# Side-chain swaps in a minibinder against an RsiG-like protein

The starting design was a 94-residue, three-helix minibinder, modelled against a largely helical surface of an RsiG-like domain-containing protein from an Acidimicrobiales bacterium. Every structure and outcome described here came from computation, and none from a laboratory measurement.

Target sequence: MTPTIDGLLASDILDGIRTRPLQELRELRTSCAGVESDVSMVRRLTQGRLDIVIHEARRRSGDDVAGLLFDLPDILADDANPARTPGARPDVRVGFPGEVGGVLVDRLEAIASPTVLSGVQHLEQGQLDELFGRISDFEQDLSRTRRALHERIDAIQSEIGRRYRDGEASVDAVLGAEGS

Starting binder sequence: MSEEERRRRRREQRELIERTVREMEELVERYEKIVESGGSKGPNKLEIKIMLRGVEQIKDFLEERWGEWSKSVRERIERAAERLEKALRELLKR

Backbone model:
């Protein structure tokens, strides 16, 4: 995806987690959280652009069935117990973004610029299909990345929590005095 | 909020969910009939891909979240999603 994302998603990124200095774990968690925030923001932008392509495709077909499929999760979410929603994603920042977000926005712009989307009604059917595929593939990449970052954040937080429960945090406090 | 208002909101939400699930089940039946007909009248390739995307999102939502809605509703949505996916993939082969 990007060098920064590739680094955070490396299969060995959490190797030695049980013995790494607490300050190092906190810095890694902060890095993952910052990147996850960027990825989530660009994911939402990508979904908005995908909606434009979907809307045009539905206009051409006269079929409103796709709307039902995309509405159902929202309807079900209103009935879901928010206290039962997995709280694994607590640290989302709303504000916009570091360097990773900028790179991802540039990629989205290359796939589906506002200029291209403003002319979506004029695309031939094959061009529309190709545009849908590119935006959809990018959105899926962002979704996979977001999940992987959530998993890393959760693992780091779990280990930090374990250290405090087991009384090991005082050793790390001597070595890395500042929490943040 | 009074107890009566909470009961009314819950009833209205359940009715909305039930209506939406029935619409999904009707959709599945429609596409299964298109498959069975073997006719040329069906969604174009892009429409099929969009609907498959929608089915994928429903499955992901159900796997990632557990709600207070009934087990029966969940099972109906899962079955409808699987049936719709099967029909759509069959149409995509043509």
């Amino acid at each position: 995806m990007t060098p920064t994302i590739d680094g955070l998603l490396a299969s060995d990124i959490l190797d030695g987690i049980r013995t790494r200095p607490l300050q190092e774990l906190r810095e890694l968690r902060t890095s993952c959280a910052g990147v996850e925030s960027d990825v989530s923001m660009v994911r939402r932008l990508t979904q908005g652009r995908l909606d434009i392509v979907i809307h045009e495709a539905r206009r051409r077909s006269g079929d409103d069935v796709a709307g039902l499929l995309f509405d159902l999760p929202d309807i079900l979410a209103d009935d879901a117990n928010p206290a039962r929603t997995p709280g694994a994603r607590p640290d989302v920042r709303v504000g916009f973004p570091g360097e990773v977000g900028g790179v991802l926005v540039d990629r989205l712009e290359a796939i589906a610029s506002p200029t291209v989307l403003s002319g979506v009604q004029h695309l031939e059917q094959g061009q529309l299909d190709e545009l849908f595929g590119r935006i959809s593939d990018f959105e899926q990449d962002l979704s996979r990345t977001r999940r992987a970052l959530h998993e890393r954040i959760d693992a780091i937080q779990s280990e930090i929590g374990r250290r405090y429960r087991d009384g090991e945090a005082s050793v790390d406090a001597v070595l890395g005095a500042e929490g943040s | 909020m009074s107890e009566e208002e909470r009961r009314r909101r819950r009833r209205e939400q359940r009715e909305l969910i039930e209506r939406t699930v029935r619409e999904m089940e009707e959709l599945v039946e429609r596409y299964e009939k298109i498959v069975e007909s073997g006719g040329s009248k069906g969604p174009n390739k892009l429409e099929i891909k969009i609907m498959l995307r929608g089915v994928e999102q429903i499955k992901d939502f159900l796997e990632e979240r557990w709600g207070e809605w009934s087990k029966s509703v969940r099972e109906r949505i899962e079955r409808a999603a699987e049936r719709l996916e099967k029909a759509l993939r069959e149409l995509l082969k043509r």

The binder's first helix lay along the target stretch from Asp63 to Asp79. Its second helix covered target Leu69, Phe70 and Pro73 and reached across to Phe132 and the acidic Asp129 and Glu139. The third helix added contacts with target leucines. Each variant carried one swap in the binder and was compared with the incumbent, the best design up to that point.

## 1. Leu46→Tyr

Binder Leu46, early in helix 2, rested against target Ala57, Leu128, Asp129 and Phe132. The swap was predicted to be damaging. The variant could not be placed reliably on the target, so its contacts were unknown. A rigid aromatic ring may have fitted poorly in a space that matched leucine's shape.

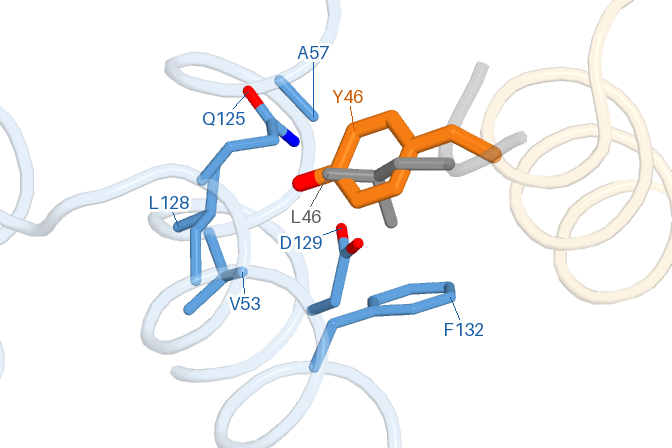
Leu46→Tyr, with the old side chain in gray, the new one in orange, and target residues including Ala57, Leu128, Asp129 and Phe132 in blue. In every panel, a dashed line is a polar contact in that particular model; the text counts only contacts that most of the models share.

## 2. Ile58→Leu

In helix 2, Ile58 touched target Leu69, Leu72 and Pro73. Leucine was predicted to be tolerated but offered no gain, so the starting design stayed. The new side chain kept only Leu72, while binder Val55 met target Leu69 and binder Leu27 and Arg53 shed some packing. The hydrophobic patch apparently adjusted to the different branching.

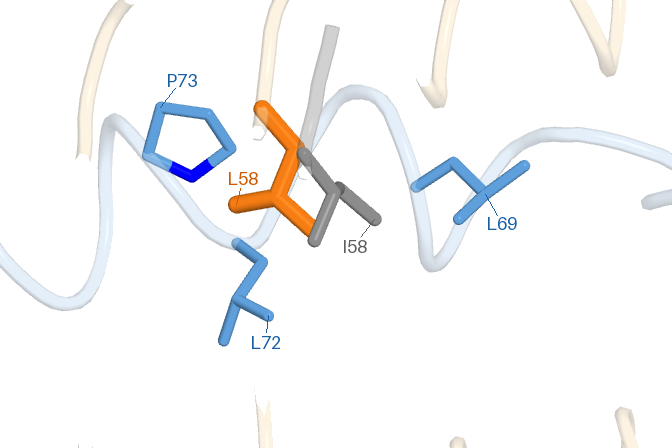
Ile58→Leu beside target Leu69, Leu72 and Pro73.

## 3. Glu68→Lys

Glu68 sat in a binder loop against target Asn81. The charge reversal was predicted to be neutral and was not kept. Lysine found no consistent partner, which suggested that the original loop contact had contributed little.

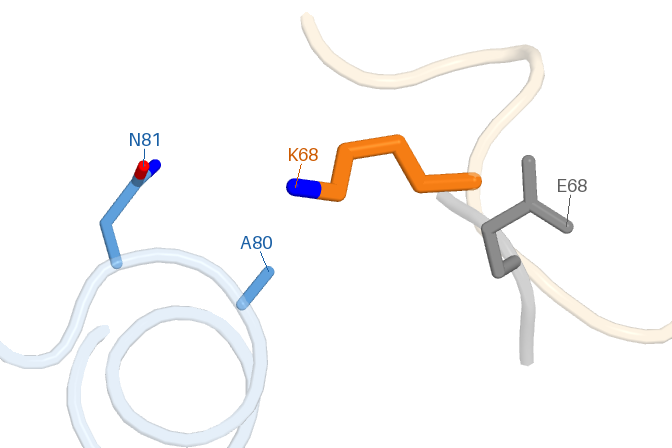
Glu68→Lys near target Ala80 and Asn81, with the old binder superimposed on the new pose.

## 4. Arg53→Asp

Arg53, in helix 2, lay against target Phe70 and Phe132 and formed a salt bridge with Glu139. Aspartate was predicted to be damaging, and the binder's position became uncertain. The swap probably cost both the ion pair and the reach of a long side chain, while bringing a negative charge toward the target's glutamate.

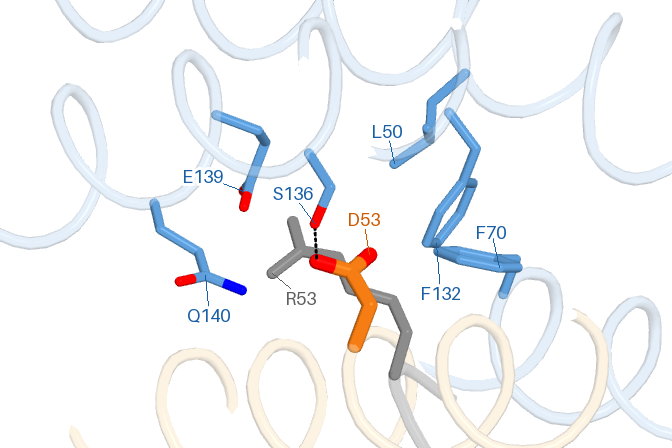
Arg53→Asp with nearby target residues, including Phe70, Phe132 and Glu139.

## 5. Ile50→Val

Ile50 projected from helix 2 onto target Ile54, Phe70 and Phe132. Shortening it by one carbon was predicted to be strongly advantageous, and this variant became the incumbent. Val50 still met both phenylalanines but no longer reached target Ile54, and binder Arg53 lost contact with Phe132. Lost contacts alone did not explain the gain. Possibly the smaller side chain relieved crowding while preserving a branched, nonpolar surface for the rings.

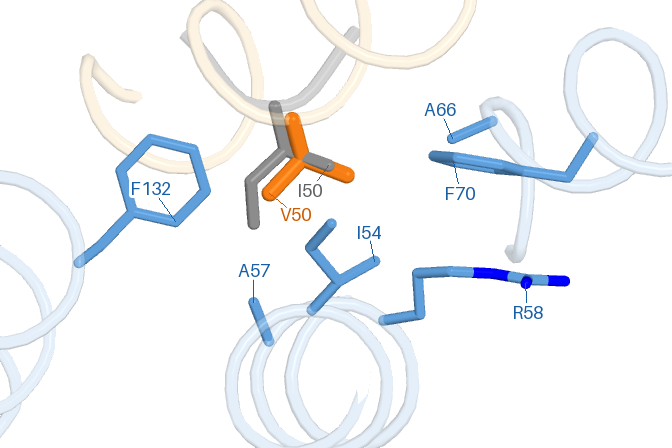
Ile50→Val among target residues including Ile54, Phe70 and Phe132.

## 6. Lys49→Met

In the new incumbent, Lys49 of helix 2 formed a salt bridge with target Asp129 and leaned on Phe132. Methionine was predicted to be severely damaging. It preserved the contact with the ring but had no charge to offer Asp129. Lysine's precisely placed amino group therefore seemed to supply something that a flexible nonpolar chain could not.

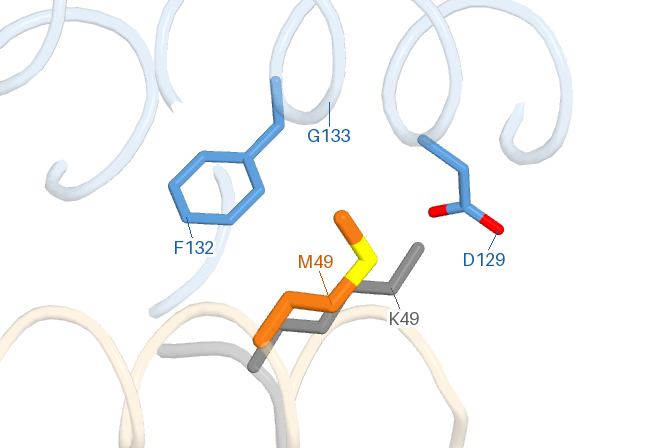
Lys49→Met beside target Asp129, Phe132 and Gly133.

## 7. Lys49→Ala

This swap cut the same lysine, the partner of target Asp129 and Phe132, back to a methyl group. The prediction was again strongly damaging. Ala49 still touched Phe132, but the salt bridge disappeared. Binder Glu47 also lost its hydrogen bond to target Ser61, and binder Arg53 switched from target Glu139 to Asp51, suggesting that the disturbance had spread along the helix.

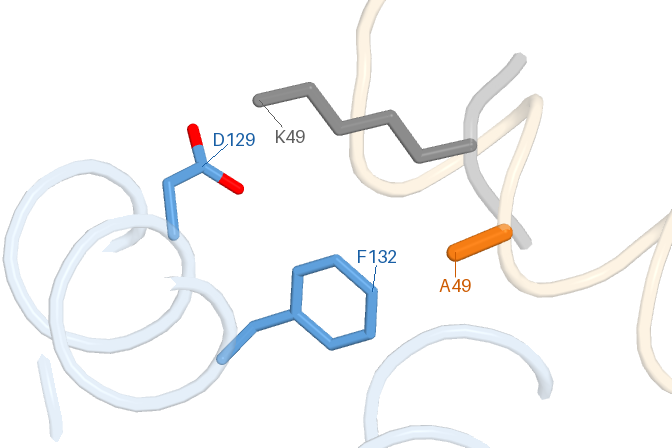
Lys49→Ala with target Asp129 and Phe132.

## 8. Gly54→Trp

Binder Gly54, in helix 2, only grazed target Leu69 and Phe70. Tryptophan was predicted to be highly damaging, and no dependable arrangement of the complex emerged. Sparse contacts at a glycine need not signal an empty pocket. Here the helices probably passed too close together to admit an indole ring.

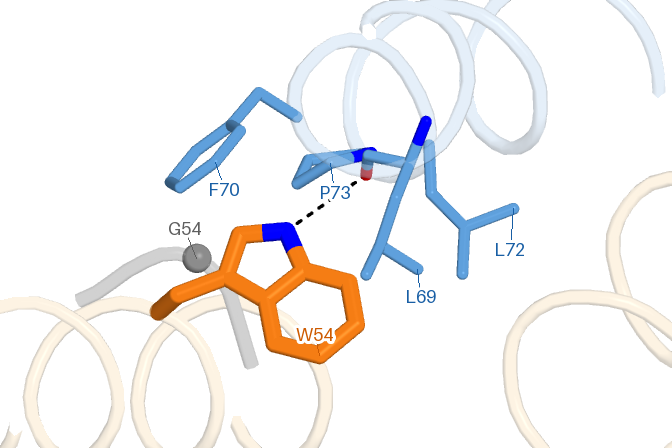
Gly54→Trp facing target Leu69, Phe70, Leu72 and Pro73.

## 9. Lys49→Glu

Glutamate reversed the charge of binder Lys49, which had paired with target Asp129 alongside Phe132. This was predicted to be severely damaging. The modelled complex was too uncertain for contacts to be read, but replacing an attractive pair with neighbouring carboxylates was a likely cause.

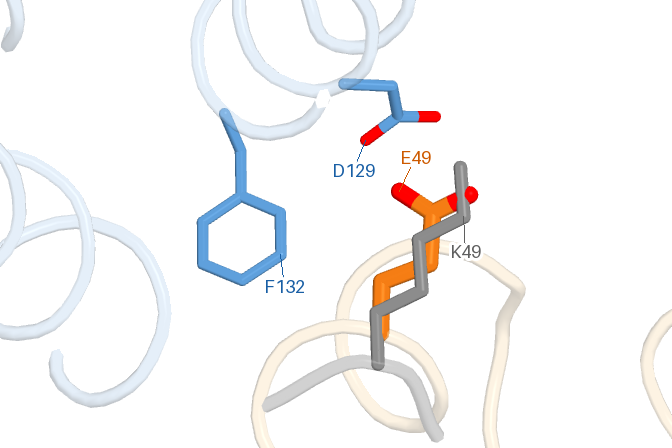
Lys49→Glu next to target Asp129 and Phe132.

## 10. Lys49→His

Histidine put a polar ring where binder Lys49 had met target Asp129 and Phe132. It too was predicted to be very damaging, leaving the binder without a well-defined placement. Being shorter than lysine and mostly uncharged at neutral pH, histidine probably could not reproduce the interaction with Asp129.

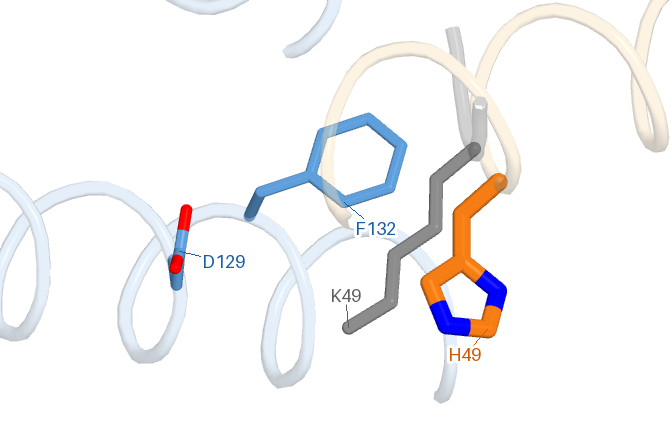
Lys49→His shown against target Asp129 and Phe132.

## 11. Leu46→Val

Valine shortened binder Leu46, which nestled among target Ala57, Leu128, Asp129 and Phe132. A strongly damaging effect was predicted, with no trustworthy geometry to inspect. Valine may have fallen short of these partners, and it also favors helices less than leucine does. Together with the tyrosine variant, this suggested a site sensitive to both size and shape.

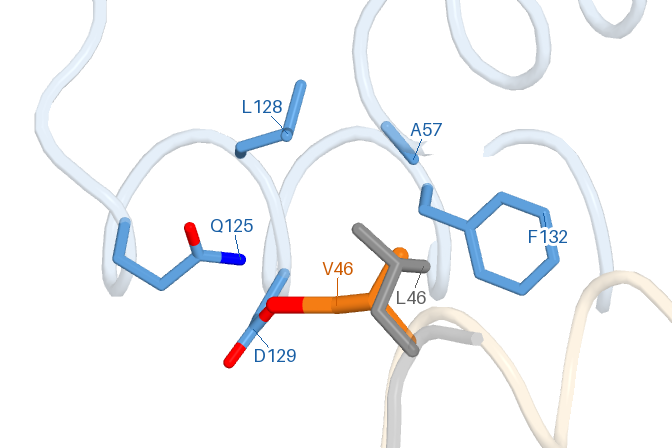
Leu46→Val amid target Ala57, Gln125, Leu128, Asp129 and Phe132.

## 12. Thr20→Asp

Thr20, in helix 1, contacted target Leu72 and Ile75. The swap was predicted to be damaging. Asp20 touched target Leu68 instead, while binder Leu27 parted from target Leu69 and binder Ile58 from target Leu72. A carboxylate is costly to remove from water, so it probably suited this nonpolar surface less well than threonine with its methyl group.

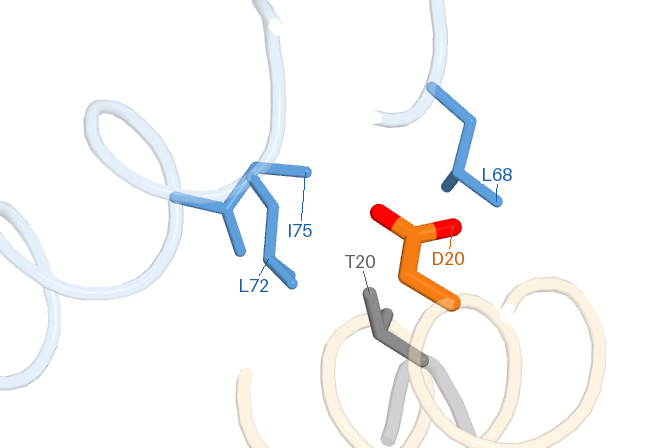
Thr20→Asp alongside target Leu68, Leu72 and Ile75.

## 13. Tyr31→Lys

Tyr31 of helix 1 had formed a hydrogen bond with target Asp63 in the starting design, but in the incumbent it merely brushed Val65. Lysine was predicted to be highly damaging. It made only glancing contact with Asp63 and formed no salt bridge. These small differences did not account for so large an effect.

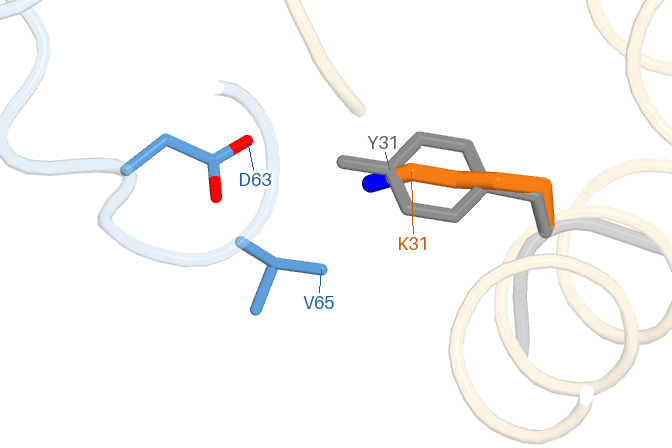
Tyr31→Lys near target Asp63 and Val65.

## 14. Gln57→Met

Binder Gln57, in helix 2, rested on target Phe70. Methionine, similar in length but nonpolar, was predicted to be severely damaging. It touched the same ring, so the contacts left the result unexplained. An aromatic neighbour was evidently no guarantee that a more hydrophobic side chain would help.

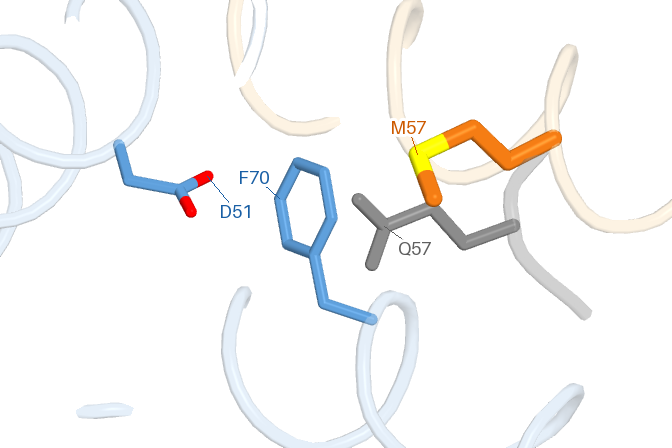
Gln57→Met with target Asp51 and Phe70.

## 15. Asn44→Asp

Asn44, in the binder loop before helix 2, lay just within reach of target Gln125. Aspartate was predicted to be advantageous, and it joined Val50 in a new incumbent. Asp44 formed a hydrogen bond with Gln125, plausibly because a carboxylate is a stronger acceptor than an amide of the same size. The gain came even though binder Arg65 now sat close to the similarly charged target Arg84.

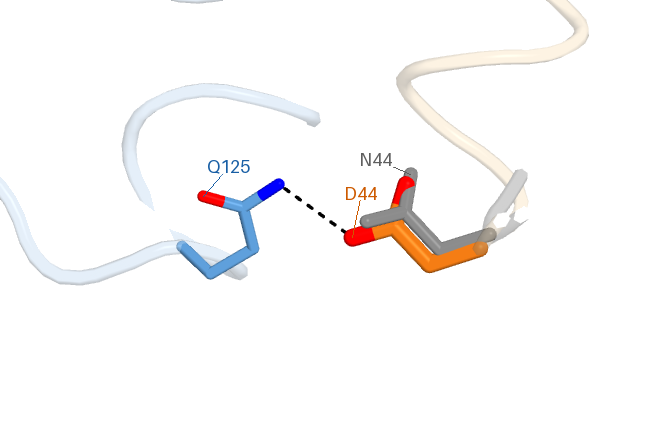
Asn44→Asp beside target Gln125.

## 16. Lys49→Arg

Arginine retained the positive charge of binder Lys49, which still bridged to target Asp129 and lay against Phe132. The swap was predicted to be strongly damaging. Arg49 kept both interactions, so their presence alone could not explain the preference for lysine. The bulkier, flat guanidinium group may have made them with less favorable geometry.

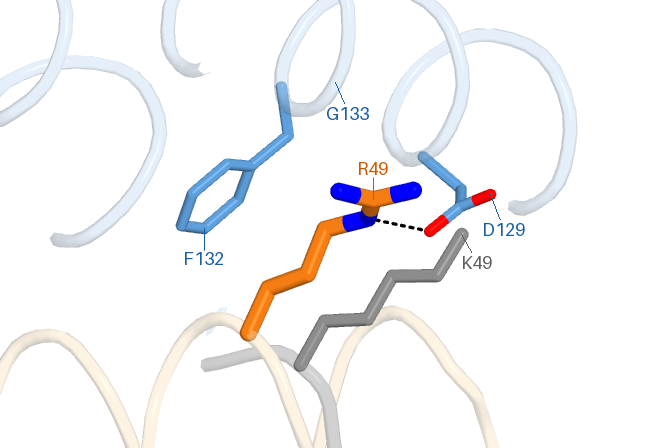
Lys49→Arg near target Asp129, Phe132 and Gly133.

## 17. Ile17→Val

Ile17, in helix 1, touched target Leu76. Valine was predicted to be tolerated, with no clear change, and the incumbent stood. Val17 still reached Leu76, so isoleucine's extra carbon appeared dispensable. The same trimming had helped greatly at binder position 50, a reminder that a swap's effect depends on its surroundings.

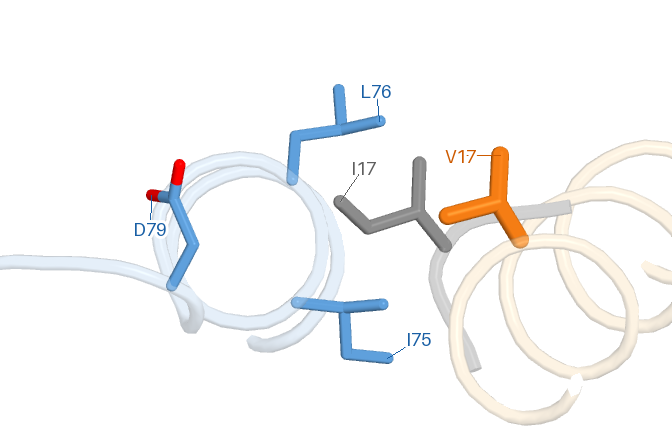
Ile17→Val by target Ile75, Leu76 and Asp79.

## 18. Arg53→Tyr

In the incumbent, Arg53 ran along target Leu50 and Phe70 and paired with Glu139. Tyrosine was predicted to be damaging. Its ring touched target Leu50, Ile54, Phe70 and Glu139, but the salt bridge was gone. Elsewhere, binder Gln57 left target Phe70, binder Val50 met target Ile54, and binder Glu64 paired with target Arg146. As with aspartate at this position, losing the positive charge opposite Glu139 was a likely cost, which the added contacts did not repay.

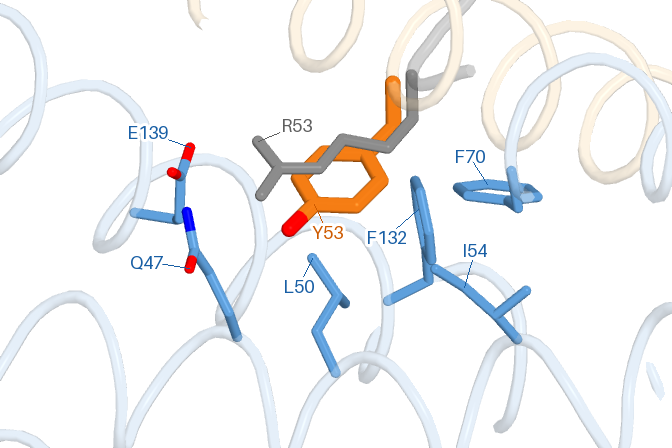
Arg53→Tyr among target residues including Leu50, Ile54, Phe70 and Glu139.

## The resulting design and the target's preferences

The best design overall was Asn44→Asp + Ile50→Val. Together these swaps were predicted to be strongly advantageous relative to the start, and the interface was modelled with confidence.

Final binder sequence: MSEEERRRRRREQRELIERTVREMEELVERYEKIVESGGSKGPDKLEIKVMLRGVEQIKDFLEERWGEWSKSVRERIERAAERLEKALRELLKR

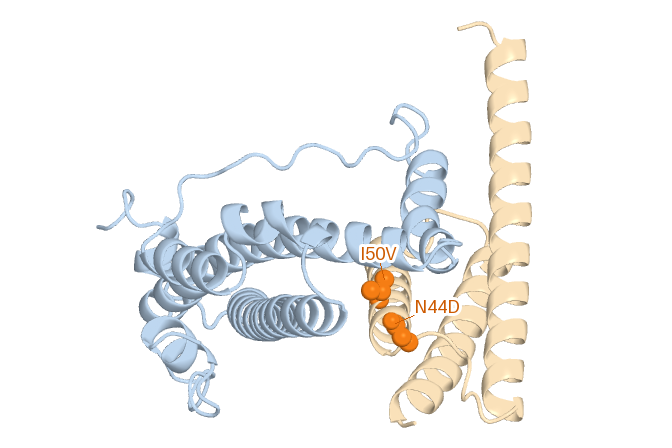
The whole final complex, with the target in pale blue, the binder in pale orange, and the side chains from Asn44→Asp + Ile50→Val as orange spheres.

The predictions favored a closely fitted group of side chains at the start of binder helix 2, around target Phe132. Position 46 did best with leucine, and position 50 with valine in place of the larger isoleucine. Position 49 called specifically for lysine opposite target Asp129, since every replacement tried, even arginine, was strongly damaging. On either side, the predictions preferred aspartate at binder position 44 for target Gln125 and arginine at 53 for target Glu139.

The modelled interface continued across the target's hydrophobic strip from Val65 to Leu76, covered by binder residues including Ile17, Thr20, Leu27, Met51, Ile58 and Phe61. Positions 17 and 58 accepted similar nonpolar side chains, while 27, 51 and 61 went untested. Loop position 68 tolerated a charge reversal.

The predictions argued against acidic residues at binder positions 20, 49 and 53, tyrosine at 46 or 53, and great bulk at Gly54. They also favored keeping binder Tyr31 and Gln57, whose modest contacts gave little warning of how costly a swap could be.